# Designing a minibinder against cyanobacterial ribosomal protein L7/L12

This site posed a problem of mixed chemistry: a mostly helical surface where small and hydrophobic side chains lay among acidic and basic ones. A binder had to cover the nonpolar parts while accommodating the charges around them.

Target, L7/L12 from Cyanophyceae (possibly a single domain): MSKFQIRVISIGSKEAPCVKAIRLVTNLGAFDSALVSVYLRDHAPCVLVAGVSGEVAEHAANLLREAGAEVVVEASSIEAPIVLRPQADQRYRWHWFSGPTSI

Starting minibinder, 89 residues: MSERERKARKIIEAIEAAFGADVSLVDRSGLSRRLKIEVALALVDFYFDYAEEQAERTDDEDEREAYRQMAEFLREMRERIRRMREELQ

Structure prediction before any mutation:
Amino acid sequence: MSKFQIRVISIGSKEAPCVKAIRLVTNLGAFDSALVSVYLRDHAPCVLVAGVSGEVAEHAANLLREAGAEVVVEASSIEAPIVLRPQADQRYRWHWFSGPTSI
Amino acid sequence: MSERERKARKIIEAIEAAFGADVSLVDRSGLSRRLKIEVALALVDFYFDYAEEQAERTDDEDEREAYRQMAEFLREMRERIRRMREELQ
């Protein structure tokens, strides 16, 4: 019932840890995760993951913090899991898609 | 070629294939030149870190050497891409 989201306040400056953490949290491939990392560097604060349980959100937030990101776990009105990802067919457009539903 | 040598070669080939596919996605992406360079740098750092982690975790010397060779290749690629970024300035 209660759903949470992860707002990235700032992404870490080290590329490899950030890409790895984003990949683990979003289940995106390496290319999409690298693109999300670059997007977050330019456009944070923004929501990376929404519509997940508190346990999933806290675990994901810890992975991002270990990579050097500053993140906030907060209640969300979004009830279905979504993650930030690029749309493959369009430049710079971001869409919400289904994200991790269990970890 | 021994079984261990064939296994190590498969590892190198798998990483090269994955990295090449991701670079092709960057090339075809329609991103600005600046963003292509930034995404390429993030990808190289990701694969470099992966190769170094795998080299440290394996107890097979042939695998360790293969991962170290891959890491060195990626380090060189990173420097080339950094120079490309500097030339955009």

All structures and binding effects here were model predictions, and experiments could tell a different story. Each step made substitutions in the binder and was compared with the reference, the best design up to that point. Substitutions were carried forward only when they beat it.

## The surface from target F31 to D42 and its flanks

In step 1, binding after V26→I/L43→Y/E53→L was predicted to be far weaker. Binder V26 in helix 1 had rested against target F31, L43 in helix 2 had covered target A30, F31 and A34, and E53 had formed a salt bridge with target K20. The variant had no reliable placement on the target. Tyrosine may have crowded the nonpolar patch, and leucine could not replace the charge pair.

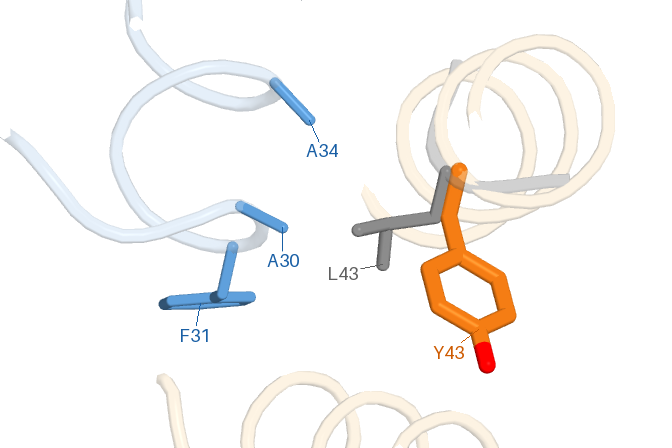
L43→Y overlaid on the reference pose near target A30, F31 and A34, with the old side chain gray, the new one orange and target residues blue. Each close-up shows one of several predicted models, with close polar atoms joined by dashes; the description keeps to bonds found in a majority of the models.

Step 2 set S32→V/R34→S/L35→M against the reference, and predicted binding was far weaker. The binding mode became uncertain. Binder loop residue S32 had made no lasting contact and binder L35 had only grazed target V38 and D42, so the clearest suspect was losing the salt bridge from R34, in helix 2, to target D42.

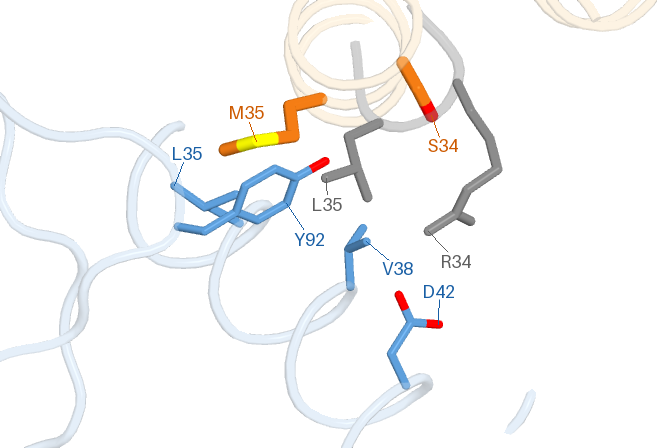
L35→M and R34→S overlaid on the reference pose, with target L35, V38, D42 and Y92.

Introduced in step 3, D22→H/L25→Y was a large setback for predicted binding. In binder helix 1, D22 had brushed target A30 and F31, while L25 had leaned on F31. No dependable complex emerged, perhaps because two rings fitted poorly beside that phenylalanine.

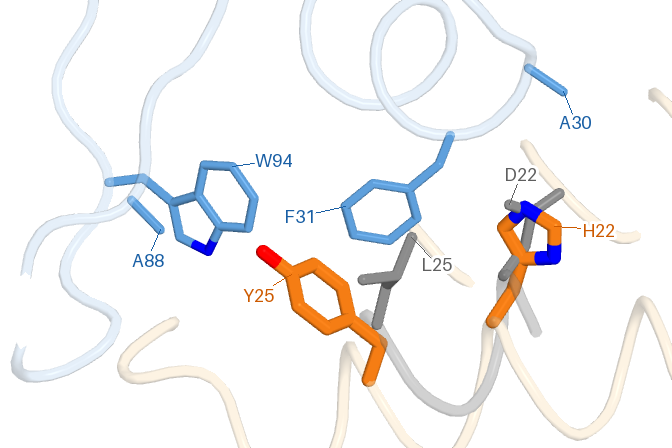
L25→Y and D22→H, with target A30, F31, A88 and W94.

Step 4 made the change L25→N/L31→S/D45→E, and the computed outcome was a steep decline. Binder L25 and loop residue L31 had supplied nonpolar contacts to target F31 and L35, respectively, and D45 in helix 2 had lain against target E15 and A16. Replacing both leucines with polar residues plausibly explained why the binder no longer docked convincingly.

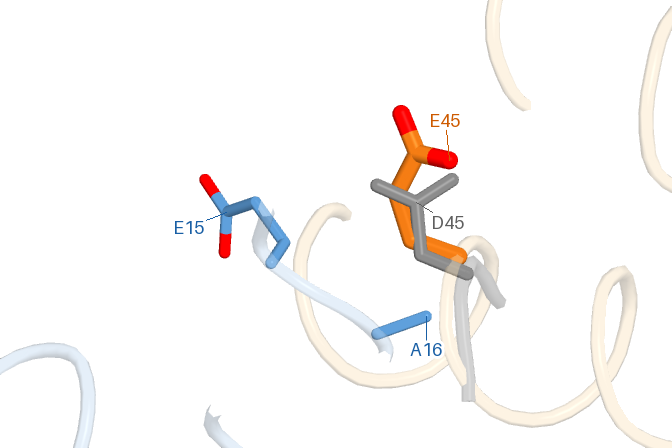
D45→E beside target E15 and A16.

For predicted binding, L31→R/E38→Q/D45→L in step 5 was highly detrimental. Binder E38 had touched target V38 and paired with target R41, and glutamine lacked the charge for that pairing. Arginine also put a charge where leucine had met target L35. With the pose now unresolved, leucine at binder position 45 could not be judged separately.

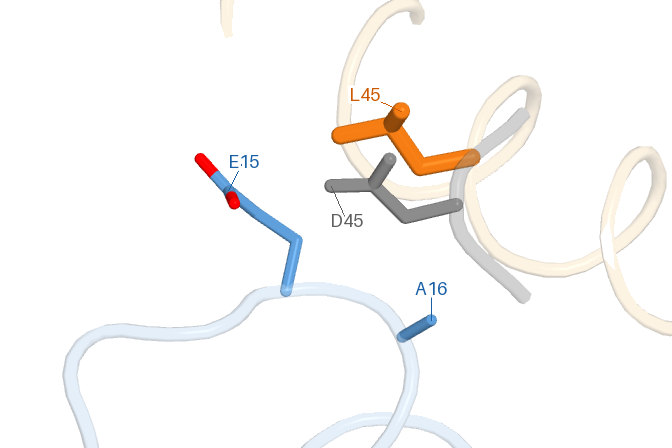
D45→L beside target E15 and A16.

Binding after step 6, D22→I/L31→Q/E38→W, was predicted to be much weaker. Again the binder gave up both its leucine against target L35 and its acid opposite target R41, and its position became uncertain. Any nonpolar gain from isoleucine near target F31 or tryptophan near target V38 apparently failed to compensate.

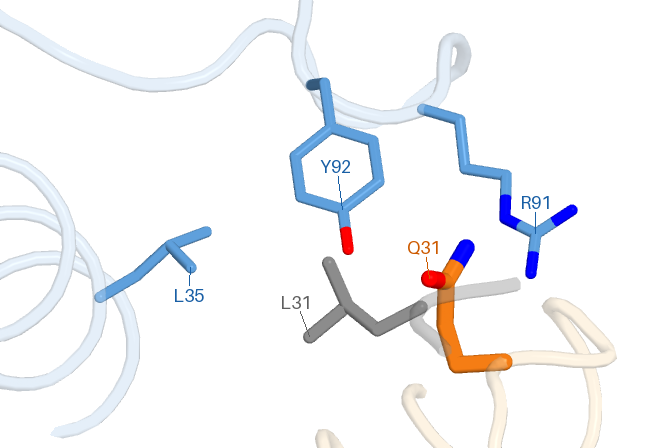
L31→Q overlaid on the reference pose, with target L35, R91 and Y92.

Step 7 compared S32→M/L35→I/Y47→R with the reference and gave far weaker modelled binding. Binder S32 had been free of stable contacts, L35 had skimmed target V38 and D42, and Y47 in helix 2 had just reached target A30. Such light contacts did not explain the loss of a credible pose.

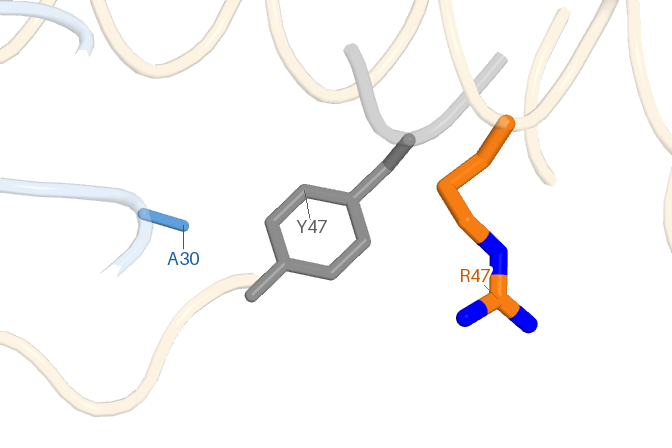
Y47→R overlaid on the reference pose near target A30.

## Helix 2 and its neighbors across the target face

Introduced in step 8, S32→Q/F46→D/Y47→I was a major setback for predicted binding. Unlike the peripheral S32 and Y47, binder F46 had nestled among target V19, K20, R23 and A30. Lysine and arginine might seem to invite an aspartate, but their long carbon chains can also cradle a ring. Losing that ring was a likely reason no clear binding mode remained.

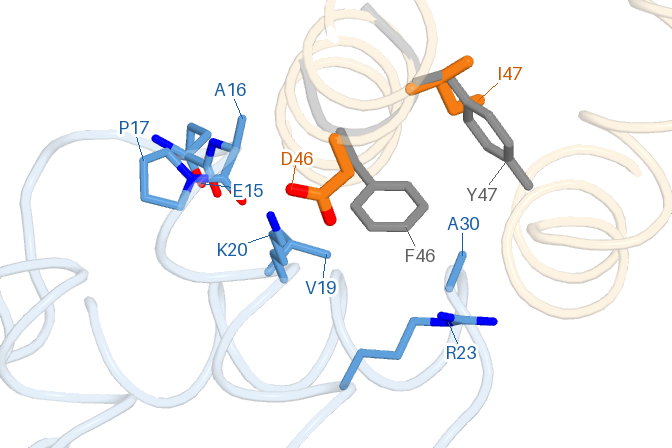
F46→D and Y47→I overlaid on the reference pose, with target E15, A16, P17, V19, K20, R23 and A30.

Step 9 brought the change A42→Y/L43→S, and the predicted result was a sharp decline. Binder A42 had sat against target E15 and A34, probably with little room for tyrosine. Serine, meanwhile, lacked the nonpolar surface that L43 had offered target A30, F31 and A34. The variant could not be placed reliably.

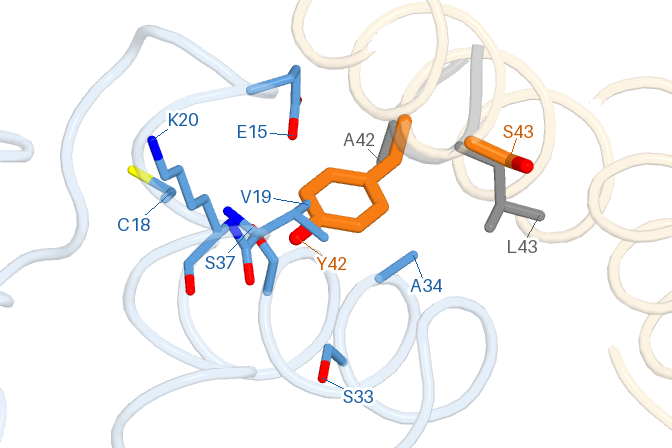
A42→Y and L43→S overlaid on the reference pose, with target residues including E15, V19 and A34.

For modelled binding, D22→E/D49→H in step 10 was detrimental. Binder E22 still brushed target A30 and F31, and H49 in helix 2 still met target A16. Elsewhere, binder L41 reached target E15, but A42 lost target A34 and D45 lost target A16, suggesting a less favorable seating of the helix.

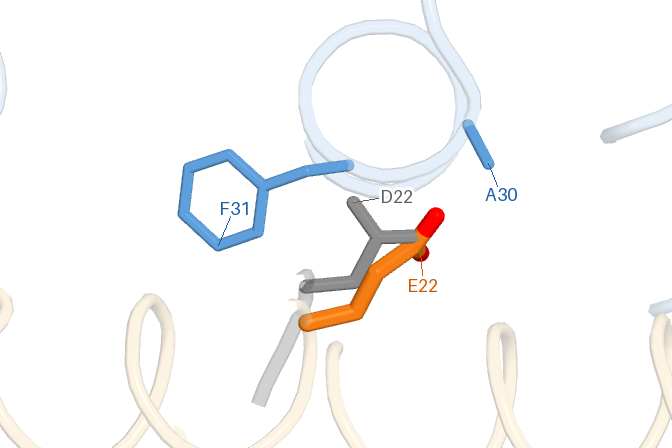
D22→E beside target A30 and F31.

Binding after G30→E/S32→F/L35→W in step 11 was expected to be far weaker. Neither binder G30 nor S32 had held a contact, and binder L35 had been marginal near target V38 and D42. The docking became uncertain, possibly because the loop needed glycine's flexibility or could not accommodate large aromatics in and beside it.

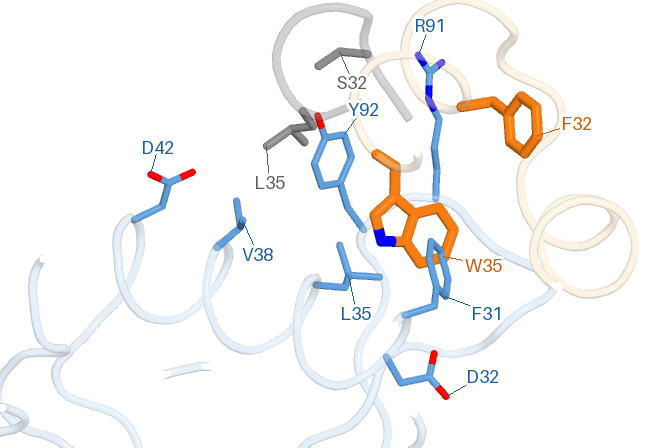
L35→W and S32→F overlaid on the reference pose, with target residues including F31, L35, V38 and D42.

Step 12 set Y50→F/R57→E against the reference, and predicted binding was stronger. Neither helix 2 position engaged the target steadily before or after, and binder A42 lost its contact with target E15. The contacts did not account for the gain. This variant became the reference.

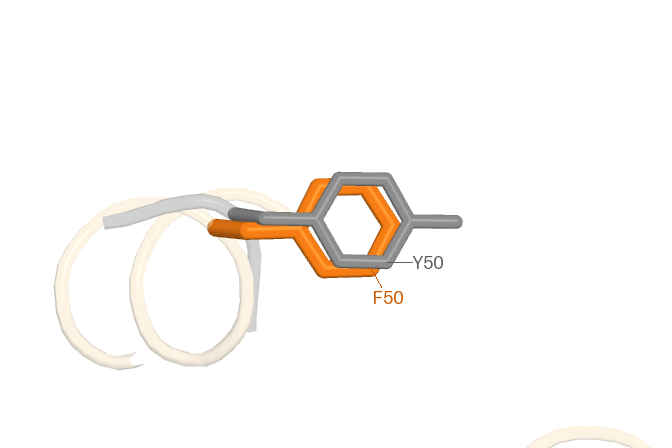
Y50→F, with no target residue close enough to draw.

Introduced in step 13, A14→Q/D49→L/D59→G was an improvement for predicted binding. Binder D49 had touched target A16, whereas L49 lay against target P17, whose nonpolar ring plausibly suited leucine better than aspartate or histidine. A close approach between like charges, binder E38 and target E15, also disappeared. Positions 14, in helix 1, and 59, in a loop, stayed off the target but could have contributed indirectly. All three substitutions joined the reference.

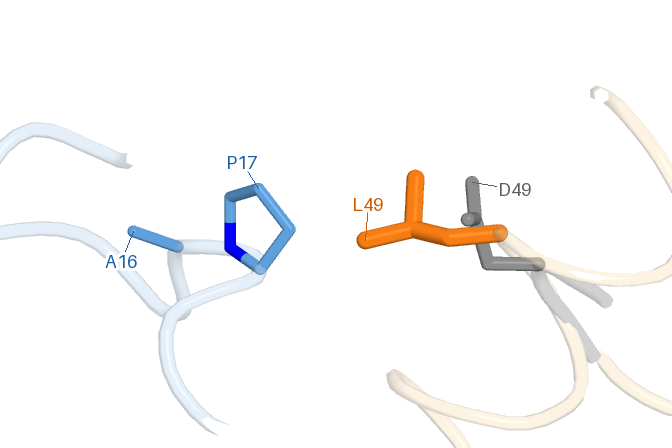
D49→L beside target A16 and P17.

## The loop, helix 2 and helix 3

Step 14 made the change L31→S/R34→Y, and the computed outcome was a large decline. It removed both the binder leucine that met target L35 and the arginine that paired with target D42, leaving no trustworthy pose. This echoed the earlier results at both positions, though neither was ever changed alone.

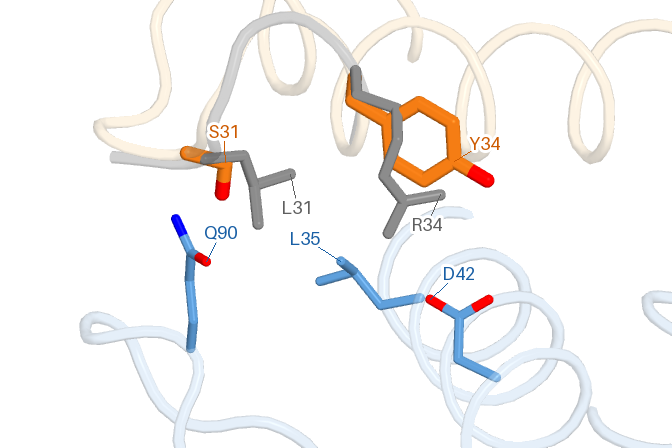
L31→S and R34→Y overlaid on the reference pose, with target L35, D42 and Q90.

For predicted binding, E63→Y/Y67→F in step 15 was detrimental. Both positions were in binder helix 3 and made no regular target contact in either form. Binder L49 nevertheless lost touch with target P17, so the effect may have passed through the packing of the binder's own helices.

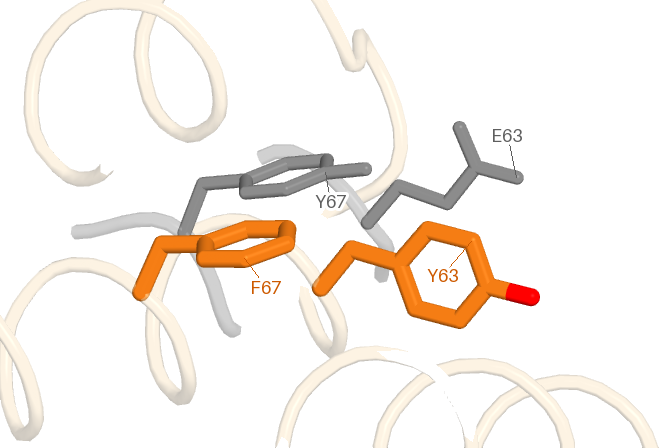
E63→Y and Y67→F, with no target residue close enough to draw.

Binding after L35→K/Q54→N/E63→Y in step 16 was predicted to be much weaker. Binder K35 formed a salt bridge with target D42, which leucine had only grazed. However, binder R34 lost its own bridge to that aspartate, L31 left target L35, and E38 came unfavorably close to target D42. Positions 54 and 63 stayed clear of the target. The lysine seemed to displace an existing partner at the expense of neighboring contacts.

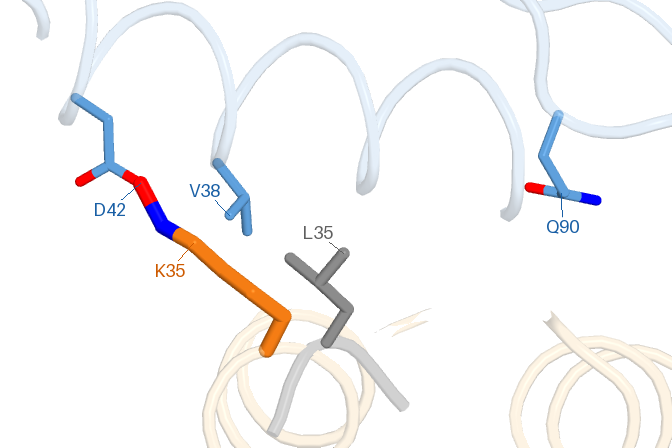
L35→K near target V38, D42 and Q90.

Step 17 compared D45→S/Q54→N/R83→A with the reference, and predicted binding was stronger. Binder D45 had sat against target E15, acid beside acid, whereas S45 rested on target A16. Binder L41 picked up target E15, and V39 lost target F31. A small neutral residue may have relieved repulsion without adding bulk, although N54 in helix 2 and A83 in helix 3, both away from the target, could have shared the credit. All three were kept.

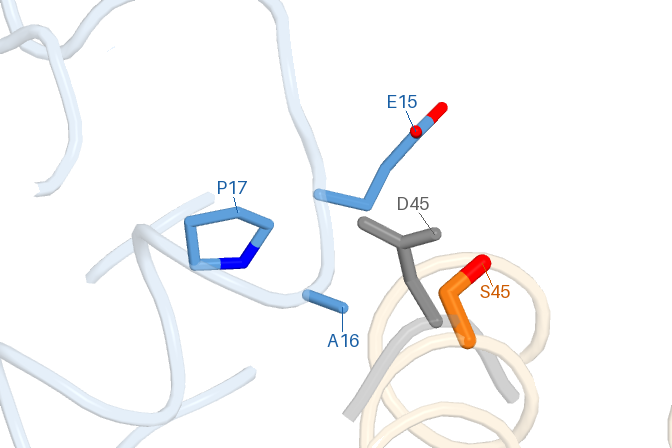
D45→S beside target E15, A16 and P17.

## The resulting interface

The step 17 design was the best overall, with a confidently modelled interface and far better predicted binding than the start. It carried A14→Q/D45→S/D49→L/Y50→F/Q54→N/R57→E/D59→G/R83→A.

Final sequence: MSERERKARKIIEQIEAAFGADVSLVDRSGLSRRLKIEVALALVSFYFLFAEENAEETGDEDEREAYRQMAEFLREMRERIRAMREELQ

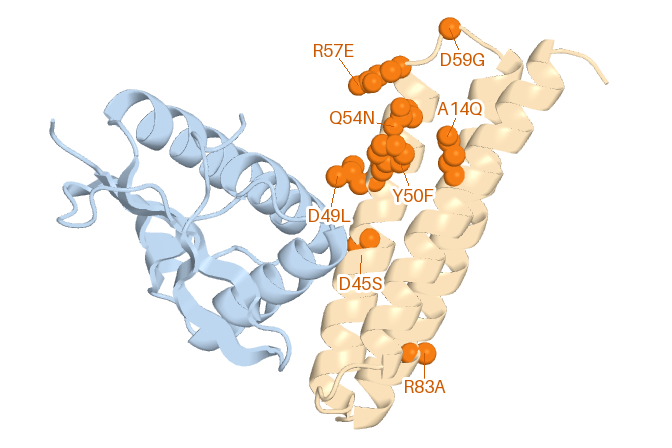
The whole final complex, with the target pale blue, the binder pale orange and side chains that differ from the start as orange spheres.

Because substitutions always came in groups, the preferences at individual positions remained inferences. The predictions favored a nonpolar center: binder L25 and V26 against target F31, V39 against target L35 and V38, a small A42 over target A34, and L43 across target A30, F31 and A34. The aromatic binder F46 filled the space among target V19, K20, R23 and A30.

Toward target E15, A16 and P17, they favored uncharged binder residues, with a small serine at 45 and leucines at 41 and 49. In the binder loop they favored keeping G30 and L31, which in the final model met target Q90 through a backbone hydrogen bond and nonpolar contact, respectively. Complementary charges completed the interface, with binder R34 paired to target D42, E53 to target K20 and R85 to target E15.

The predictions argued against making the binder's contacting leucines or F46 polar, putting bulky rings at 25, 35, 42 or 43, crowding target E15 with acids, or adding a lysine that competed with binder R34 for target D42.